Biochemist: The target is the iron-sulfur cluster assembly protein CyaY, from unclassified Burkholderiales: MSETQFLHRVEETLVRIEAALDEAGVDADCSRSGHVLTIELENGAQIVVNAQAPTRQIWVASRSSGAMHFDADADRWIDRRSGAELFESLSRVVTALRGAETHLLG

The starting nanobody, numbered sequentially like the target, is: QVQLVESGGGPVEAGGSLRLSCAASGRTFDIEAMAWFRQAPGKEREFLSVLLPNGVVLSIADSVKGRFTMSRDPAKITVYLQMNGLKPEDTAVYYCAALDDAYYASFDDASYYDDWGQGTQVTVSS

Structure prediction before any mutation:
Amino acid sequence: MSETQFLHRVEETLVRIEAALDEAGVDADCSRSGHVLTIELENGAQIVVNAQAPTRQIWVASRSSGAMHFDADADRWIDRRSGAELFESLSRVVTALRGAETHLLG
Amino acid sequence: QVQLVESGGGPVEAGGSLRLSCAASGRTFDIEAMAWFRQAPGKEREFLSVLLPNGVVLSIADSVKGRFTMSRDPAKITVYLQMNGLKPEDTAVYYCAALDDAYYASFDDASYYDDWGQGTQVTVSS
């Protein structure tokens, strides 16, 4: 996958994450800078979702969960260490940080 | 191995400013996060901030939010902590730390960091 194709796909994914948060009723303040999405939850906890172009990965990071790495796999993003899909992992992170069950649909 | 050297500490009057530096050398290509911690006398080490690859700063401790800013020199493996509005309670040894595997790490838990500097003393007088 070229860098241009990768970044285009990242952009689509970041847009979908923002939409999924809204659809799930998550009270979050989202901000974007290039291919970095910062999600600030109601309680002030932050999740950063950003492109790592040299590795063709999306990284999801938070203060207490570290950084998870997702590779493109067909029309999904897969964490090769855990086998988890990106939205599945985001759901777990948001659930843990909010203290409330959250399901983000990709 | 990564070697970390902090600098820029010293005495400062309350309300003053300091800029700390942390220079990394050695096998720096493996670094996936760099962080600042501090340890006041008689207290445990306190997480302040962490910087990820590509310069993204993740979190700053509430105790210093709005006063401290972490940054990186894009041309070097050097991170900075700009400290403004210093207070006597900011008196501590400030440590730089690096970790080489951010996967499932708790960035605010000192036990996850592989390499540490020896620290630089900041003393804020009233």

Structural biologist: Every structure and every shift in binding here comes from prediction, not measurement.

Biochemist: What happens when the nanobody takes E32N, S59D and Y103K?

Structural biologist: Predicted binding is greatly reduced. In the parent, CDR3's Y103 lies against target M68, D79 and R81 and hydrogen bonds to D79, while binder E32 and S59 only graze the surface. Lysine removes the ring and may put a positive charge near R81. That makes it the likeliest culprit, though the variant has no reliable pose to inspect.

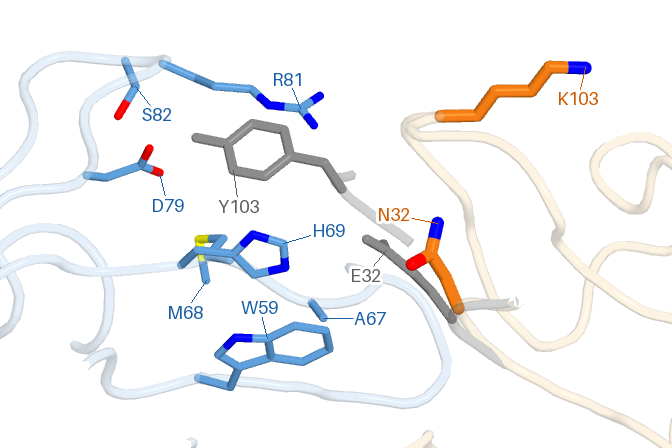
Y103K and E32N, overlaid on the parent's pose near target W59, M68, D79 and R81, with old side chains gray, new ones orange and target residues blue. These views use one predicted model apiece and draw its polar contacts as dashes; only those that persist from model to model count as bonds in the text.

Biochemist: And D101E, Y104A and F107Q, all in CDR3?

Structural biologist: They sharply reduce predicted binding. The parent's D101 forms a salt bridge with target R81, Y104 rests on target M68, and F107 covers target R63 and G66, bonding to R63 backbone to backbone. Glutamate keeps the charge but shifts its reach, and both rings disappear. The variant cannot be placed confidently, and the blame cannot be divided.

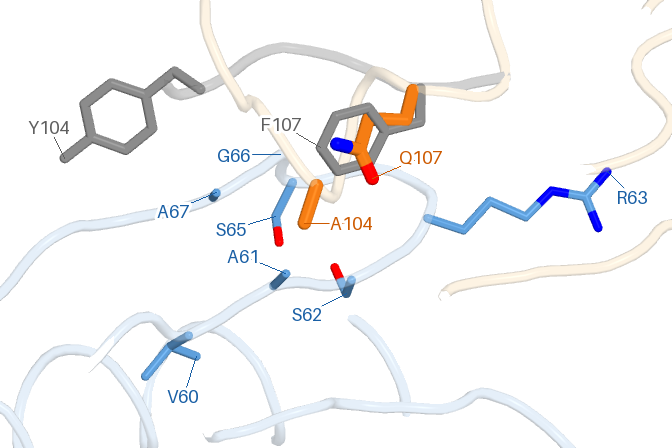
Y104A and F107Q, overlaid on the parent's pose by target R63, G66 and A67.

Biochemist: How does L58Q with Y103V fare?

Structural biologist: Predicted binding is much reduced, and the pose is uncertain. L58, in CDR2, normally sits against target V48, A61 and S62, a mostly nonpolar patch that probably suits glutamine poorly. Valine at 103 is much smaller than tyrosine and cannot hydrogen bond to target D79.

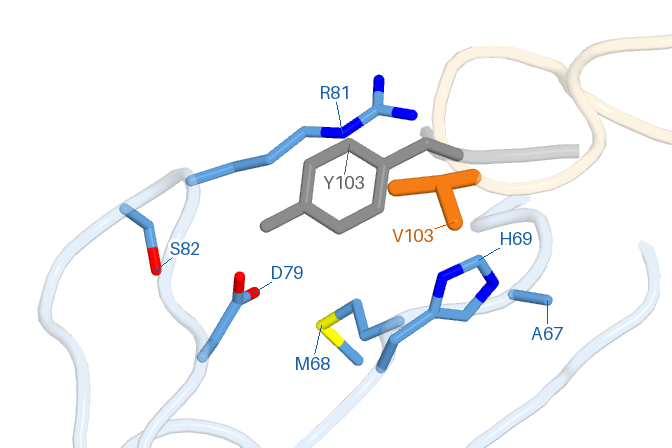
Y103V, overlaid on the parent's pose beside target M68, D79 and R81.

Biochemist: What about Y103I and Y104H?

Structural biologist: This pair reduces predicted binding. Isoleucine keeps binder position 103 hydrophobic but lacks the flat face and hydroxyl, while histidine offers target M68 a smaller, more polar ring. Either could matter, and no dependable pose distinguishes them.

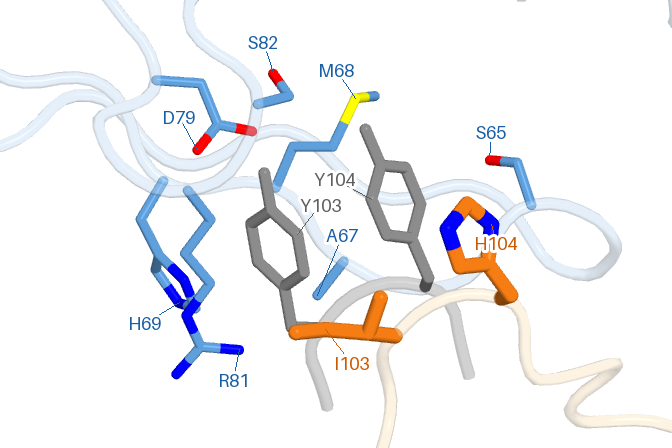
Y103I and Y104H near target M68, D79 and R81.

Biochemist: Suppose the changes are Y104K and S106T.

Structural biologist: Predicted binding is essentially unchanged, so the parent stays. Binder position 104 gives up its packing on target M68 and gains a backbone hydrogen bond with target A67, perhaps an even trade. T106 only brushes target R63 and S64, as serine does. A ring at 104 appears dispensable.

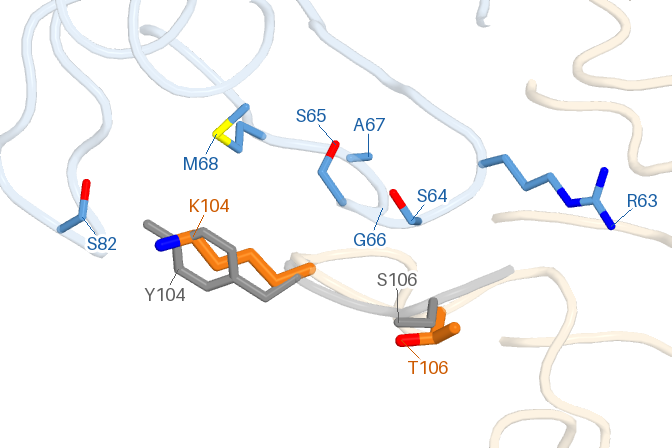
Y104K and S106T with target R63, S64, A67 and M68.

Biochemist: What do L58I and F107S do?

Structural biologist: They leave predicted binding far below the parent's. Isoleucine branches closer to the backbone than leucine and may fit target V48, A61 and S62 differently. Serine removes the broad surface F107 lays over target R63 and G66. Without a trustworthy pose, both explanations remain inferences.

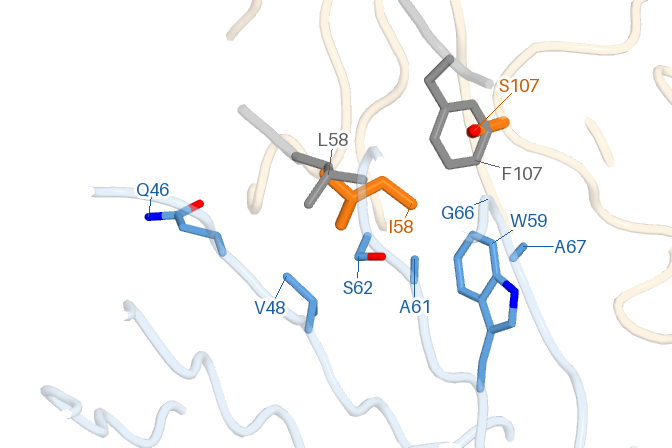
L58I and F107S among target V48, A61, S62 and G66.

Biochemist: How about Y103G with A105L?

Structural biologist: Predicted binding is reduced. Glycine strips away the side chain that meets target M68, D79 and R81, and may loosen CDR3. The parent's A105 bonds to target G66 through its backbone, which leucine could do in principle, but the variant's placement is too doubtful to tell.

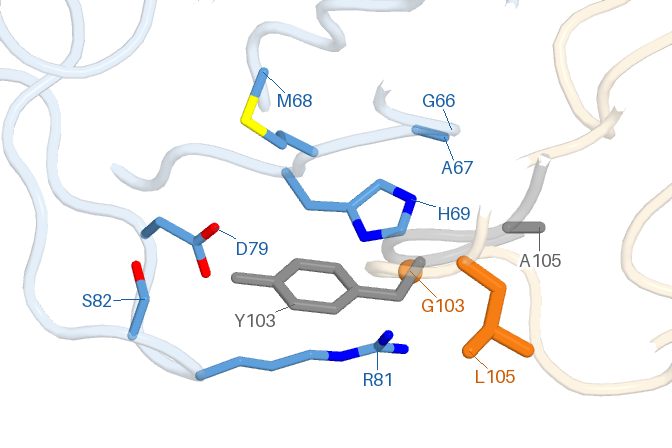
Y103G and A105L near target G66, M68, D79 and R81.

Biochemist: Next, S106N and F107G?

Structural biologist: The reduction in predicted binding is large, and no convincing pose emerges. Binder S106 hardly touches the target to begin with, so suspicion falls on F107G. It removes the ring from target R63 and G66 and adds flexibility where the two backbones pair.

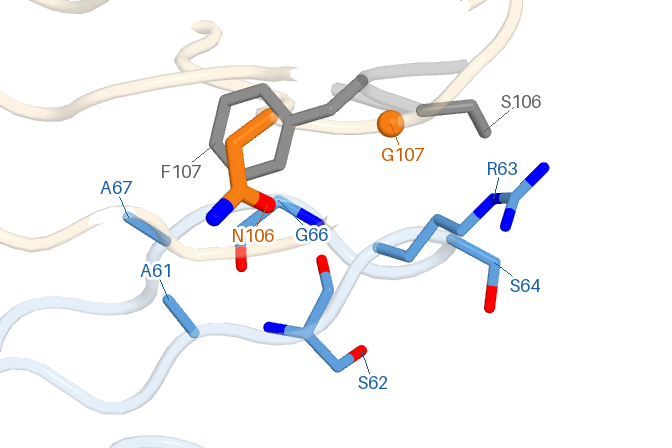
F107G and S106N, overlaid on the parent's pose by target R63, S64 and G66.

Biochemist: What comes of N54Y and F107H?

Structural biologist: Again, predicted binding is heavily reduced. Histidine preserves a ring at binder position 107, but a smaller, more polar one may cover target R63 and G66 less well. Tyrosine also adds bulk in CDR2, where N54 skims target N50, A51 and Q52. The pose is unresolved, so neither change is cleared.

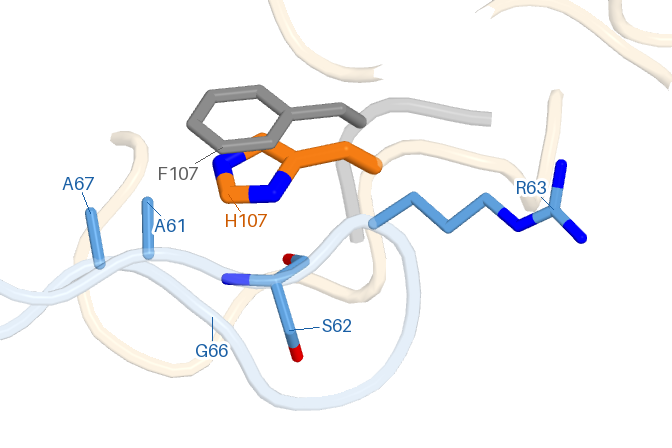
F107H beside target S62, R63 and G66.

Biochemist: And A105S together with F107S?

Structural biologist: Predicted binding is strongly reduced, with no settled pose. Serine at 105 is a modest change at a residue that holds target G66 by its backbone. F107S now features in two poor designs with different partners, which points toward the missing phenylalanine without isolating it.

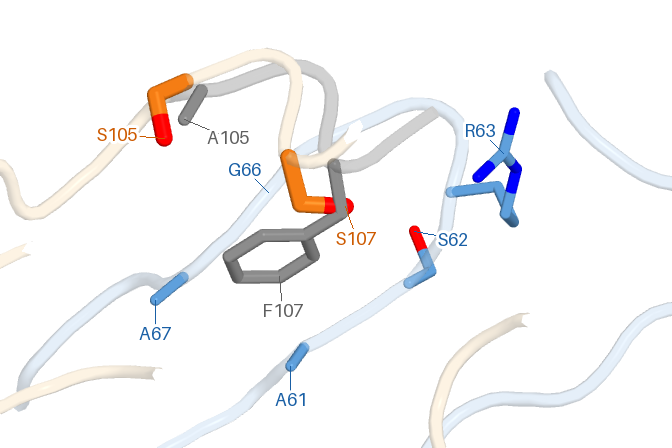
A105S and F107S near target R63, G66 and A67.

Biochemist: Where do D101I and Y104K leave things?

Structural biologist: With reduced predicted binding and an unreliable pose. Y104K is tolerated alongside S106T, so D101I is the stronger suspect. Isoleucine cannot replace the salt bridge from binder D101 to target R81.

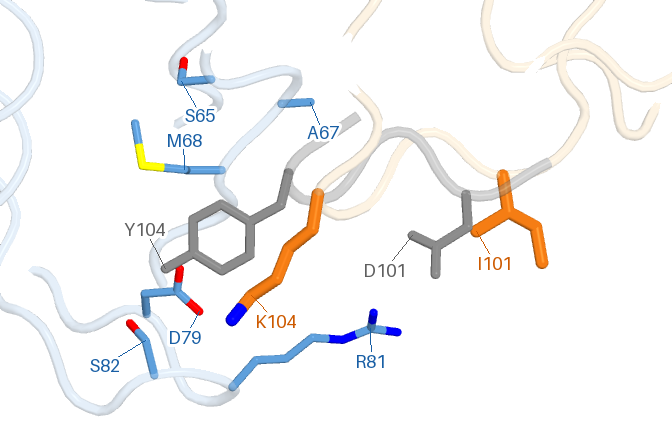
Y104K and D101I with target M68, D79 and R81.

Biochemist: What is the effect of E32R, V56W and Y103F?

Structural biologist: Predicted binding is severely reduced. Phenylalanine keeps the ring at 103 but lacks the hydroxyl for target D79. Meanwhile, tryptophan may crowd target V48, which binder V56 touches, and E32R reverses a CDR1 charge near target W59 and H69. With three changes and no clear pose, this does not prove the hydroxyl essential.

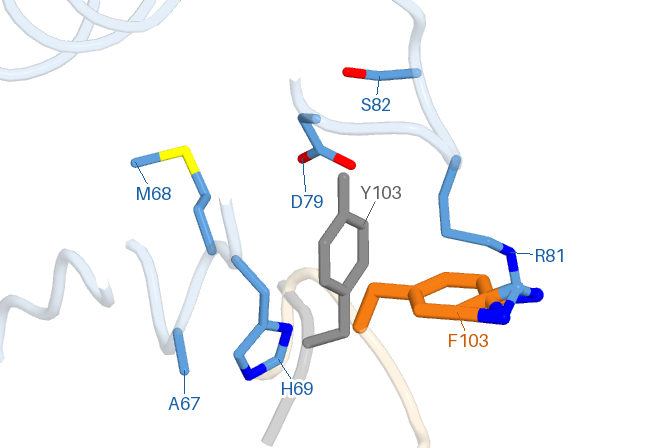
Y103F beside target M68, D79 and R81.

Biochemist: How does the nanobody take A105Y and S106N?

Structural biologist: Its predicted binding is greatly reduced. A large ring at 105 might disturb the backbone pairing with target G66, while asparagine replaces a serine that only skirts target R63 and S64. The variant has no credible placement, so crowding is only a guess.

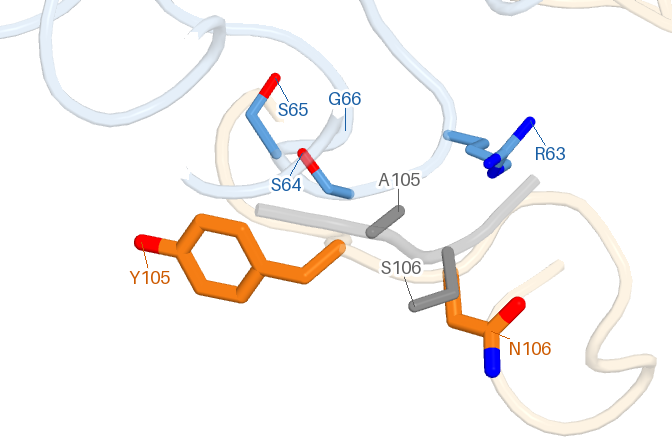
A105Y and S106N along target R63, S64 and G66.

Biochemist: What about N54K and Y104Q?

Structural biologist: Predicted binding holds about unchanged, and the parent is kept. Binder K54 turns a glancing contact into a hydrogen bond to the backbone of target A51. Q104, like lysine there, loses target M68 and gains the backbone bond to target A67. The gains and the loss may cancel.

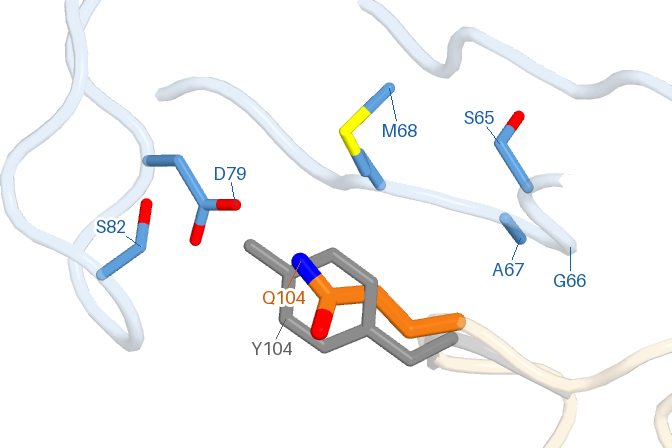
Y104Q near target A67 and M68.

Biochemist: And A33V, D100T and Y104L?

Structural biologist: Predicted binding is improved, and this becomes the parent. L104 makes the backbone bond to target A67 while keeping the packing on target M68, plausibly because leucine suits a nonpolar methionine. Binder L52 also gains contact with target A61. Positions 33 and 100 have no steady target contact before or after, but they could shape the loops, so leucine cannot take sole credit.

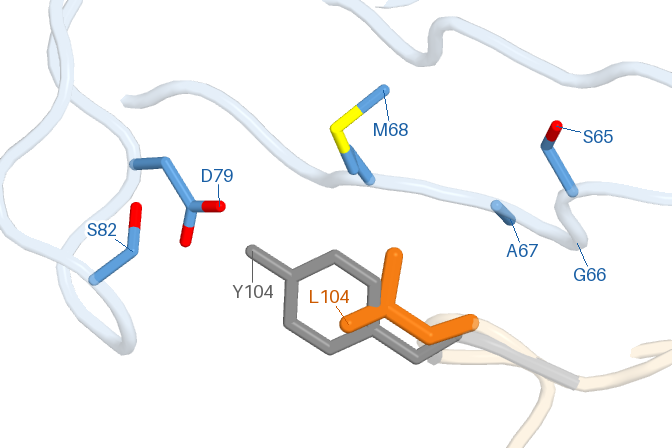
Y104L beside target A67 and M68.

Biochemist: On that parent, what do N54Q and A105V give?

Structural biologist: They improve predicted binding, and both are carried forward. Q54 still only grazes target N50, A51 and Q52, now reaching A53 and P54 instead of V36. V105 retains the backbone bond to target G66. Valine favors an extended backbone and might steady that pairing, but the contacts do not really explain the gain.

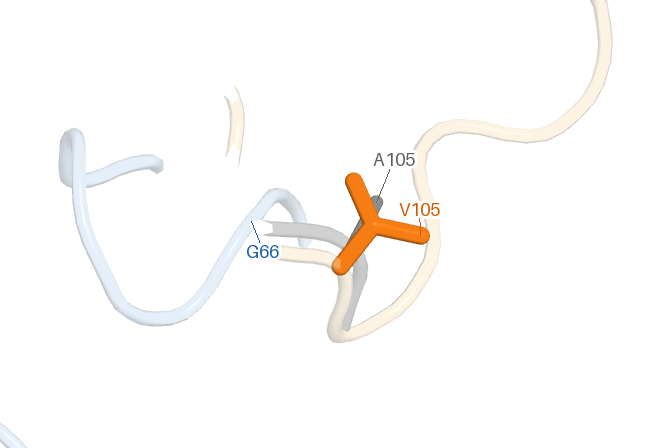
A105V next to target G66.

Biochemist: What follows from S106N and Y112N?

Structural biologist: Predicted binding is improved, making this the new parent. Binder S106, which by now hydrogen bonds to the backbone of target S64, gives way to an asparagine that packs against S64. Position 112 has no lasting contact either way, so the source of the gain is unclear. Asparagine at 106 is evidently acceptable here, which suggests that F107G and A105Y are the trouble in its earlier pairings.

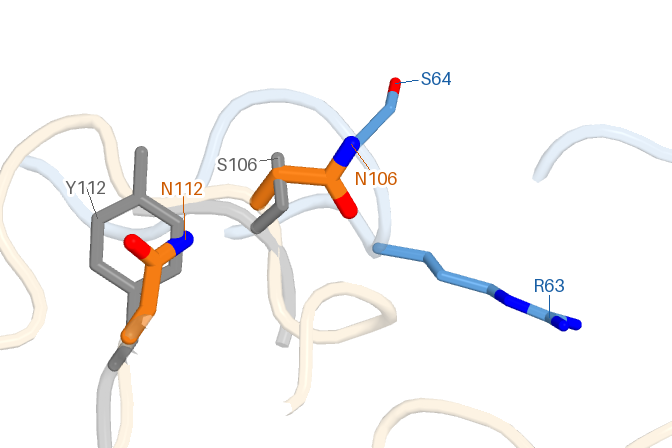
S106N and Y112N, with target R63 and S64.

Biochemist: How do L58V and F107Q turn out?

Structural biologist: Predicted binding is sharply reduced, so the parent stands. The shorter V58 keeps target A61 and S62 but no longer reaches V48. Q107 keeps the backbone bond to target R63 and the contact with G66, yet loses the packing on S62 and R63. Binder L104, though unaltered, lets go of target A67 and M68, suggesting that the damage spreads along CDR3.

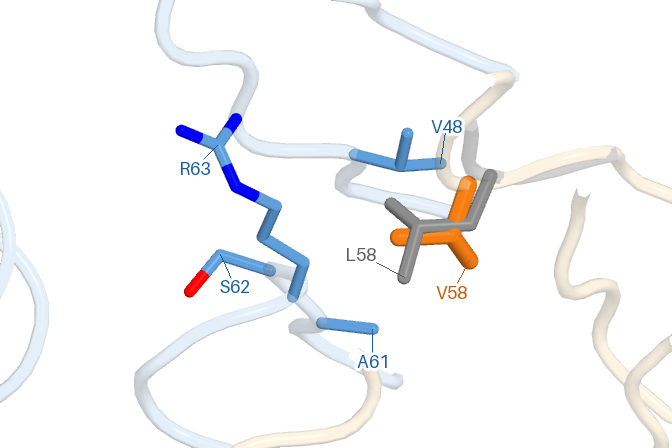
L58V near target V48, A61 and S62.

Biochemist: What happens with D101H, L104F and V105I?

Structural biologist: Predicted binding is far reduced, and none is adopted. Histidine lacks the negative charge that pairs with target R81. The other changes add bulk where the binder's backbone meets target G66 and A67. The starting design accommodates a ring at 104, so I suspect D101H more than L104F, but no firm pose confirms it.

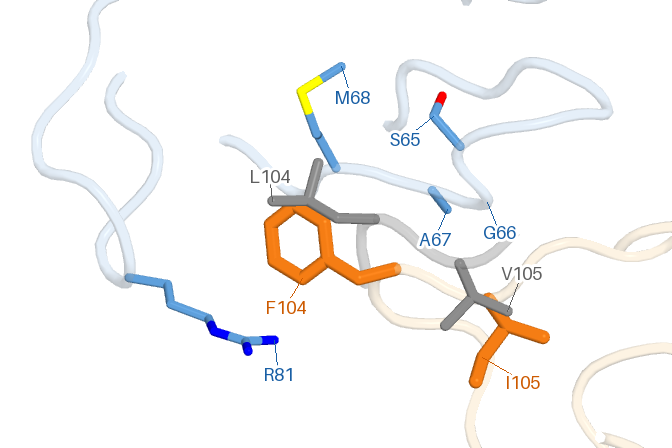
L104F and V105I near target G66, A67 and M68.

Biochemist: Which design is best overall?

Structural biologist: The one carrying A33V, N54Q, D100T, Y104L, A105V, S106N and Y112N. Its predicted binding is greatly improved over the start, and its modelled interface is confident.

Its sequence is: QVQLVESGGGPVEAGGSLRLSCAASGRTFDIEVMAWFRQAPGKEREFLSVLLPQGVVLSIADSVKGRFTMSRDPAKITVYLQMNGLKPEDTAVYYCAALTDAYLVNFDDASNYDDWGQGTQVTVSS

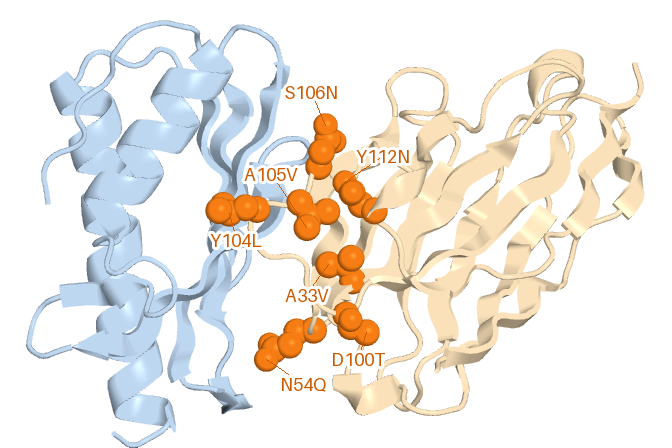
The whole final complex, with the target pale blue, the nanobody pale orange and side chains that differ from the start as orange spheres.

Biochemist: So what does this target want from a binder?

Structural biologist: The predictions favor a CDR3 that runs along the target's strand and adjoining loop, with binder A102 and L104 bonding backbone to backbone with A67, V105 with G66, and F107 with R63. Around that pairing, they favor acids for the target's arginines, D101 for R81 and D108 for R63. They also favor tyrosine at 103 against target M68, D79 and R81, and phenylalanine at 107 over target S62, R63 and G66. In CDR2, leucine at 58 spans target V48, A61 and S62, supported by binder L52 on A61 and P53 on W59.

There is more freedom at binder positions 54, 104, 105 and 106, where the best design has glutamine, leucine for target M68, a compact valine and asparagine. Avoid replacing L58, D101, Y103 or F107, and be wary of anything larger than valine at 105. Every design doing so has reduced predicted binding, although each also carries other changes, so these preferences are inferred from combinations.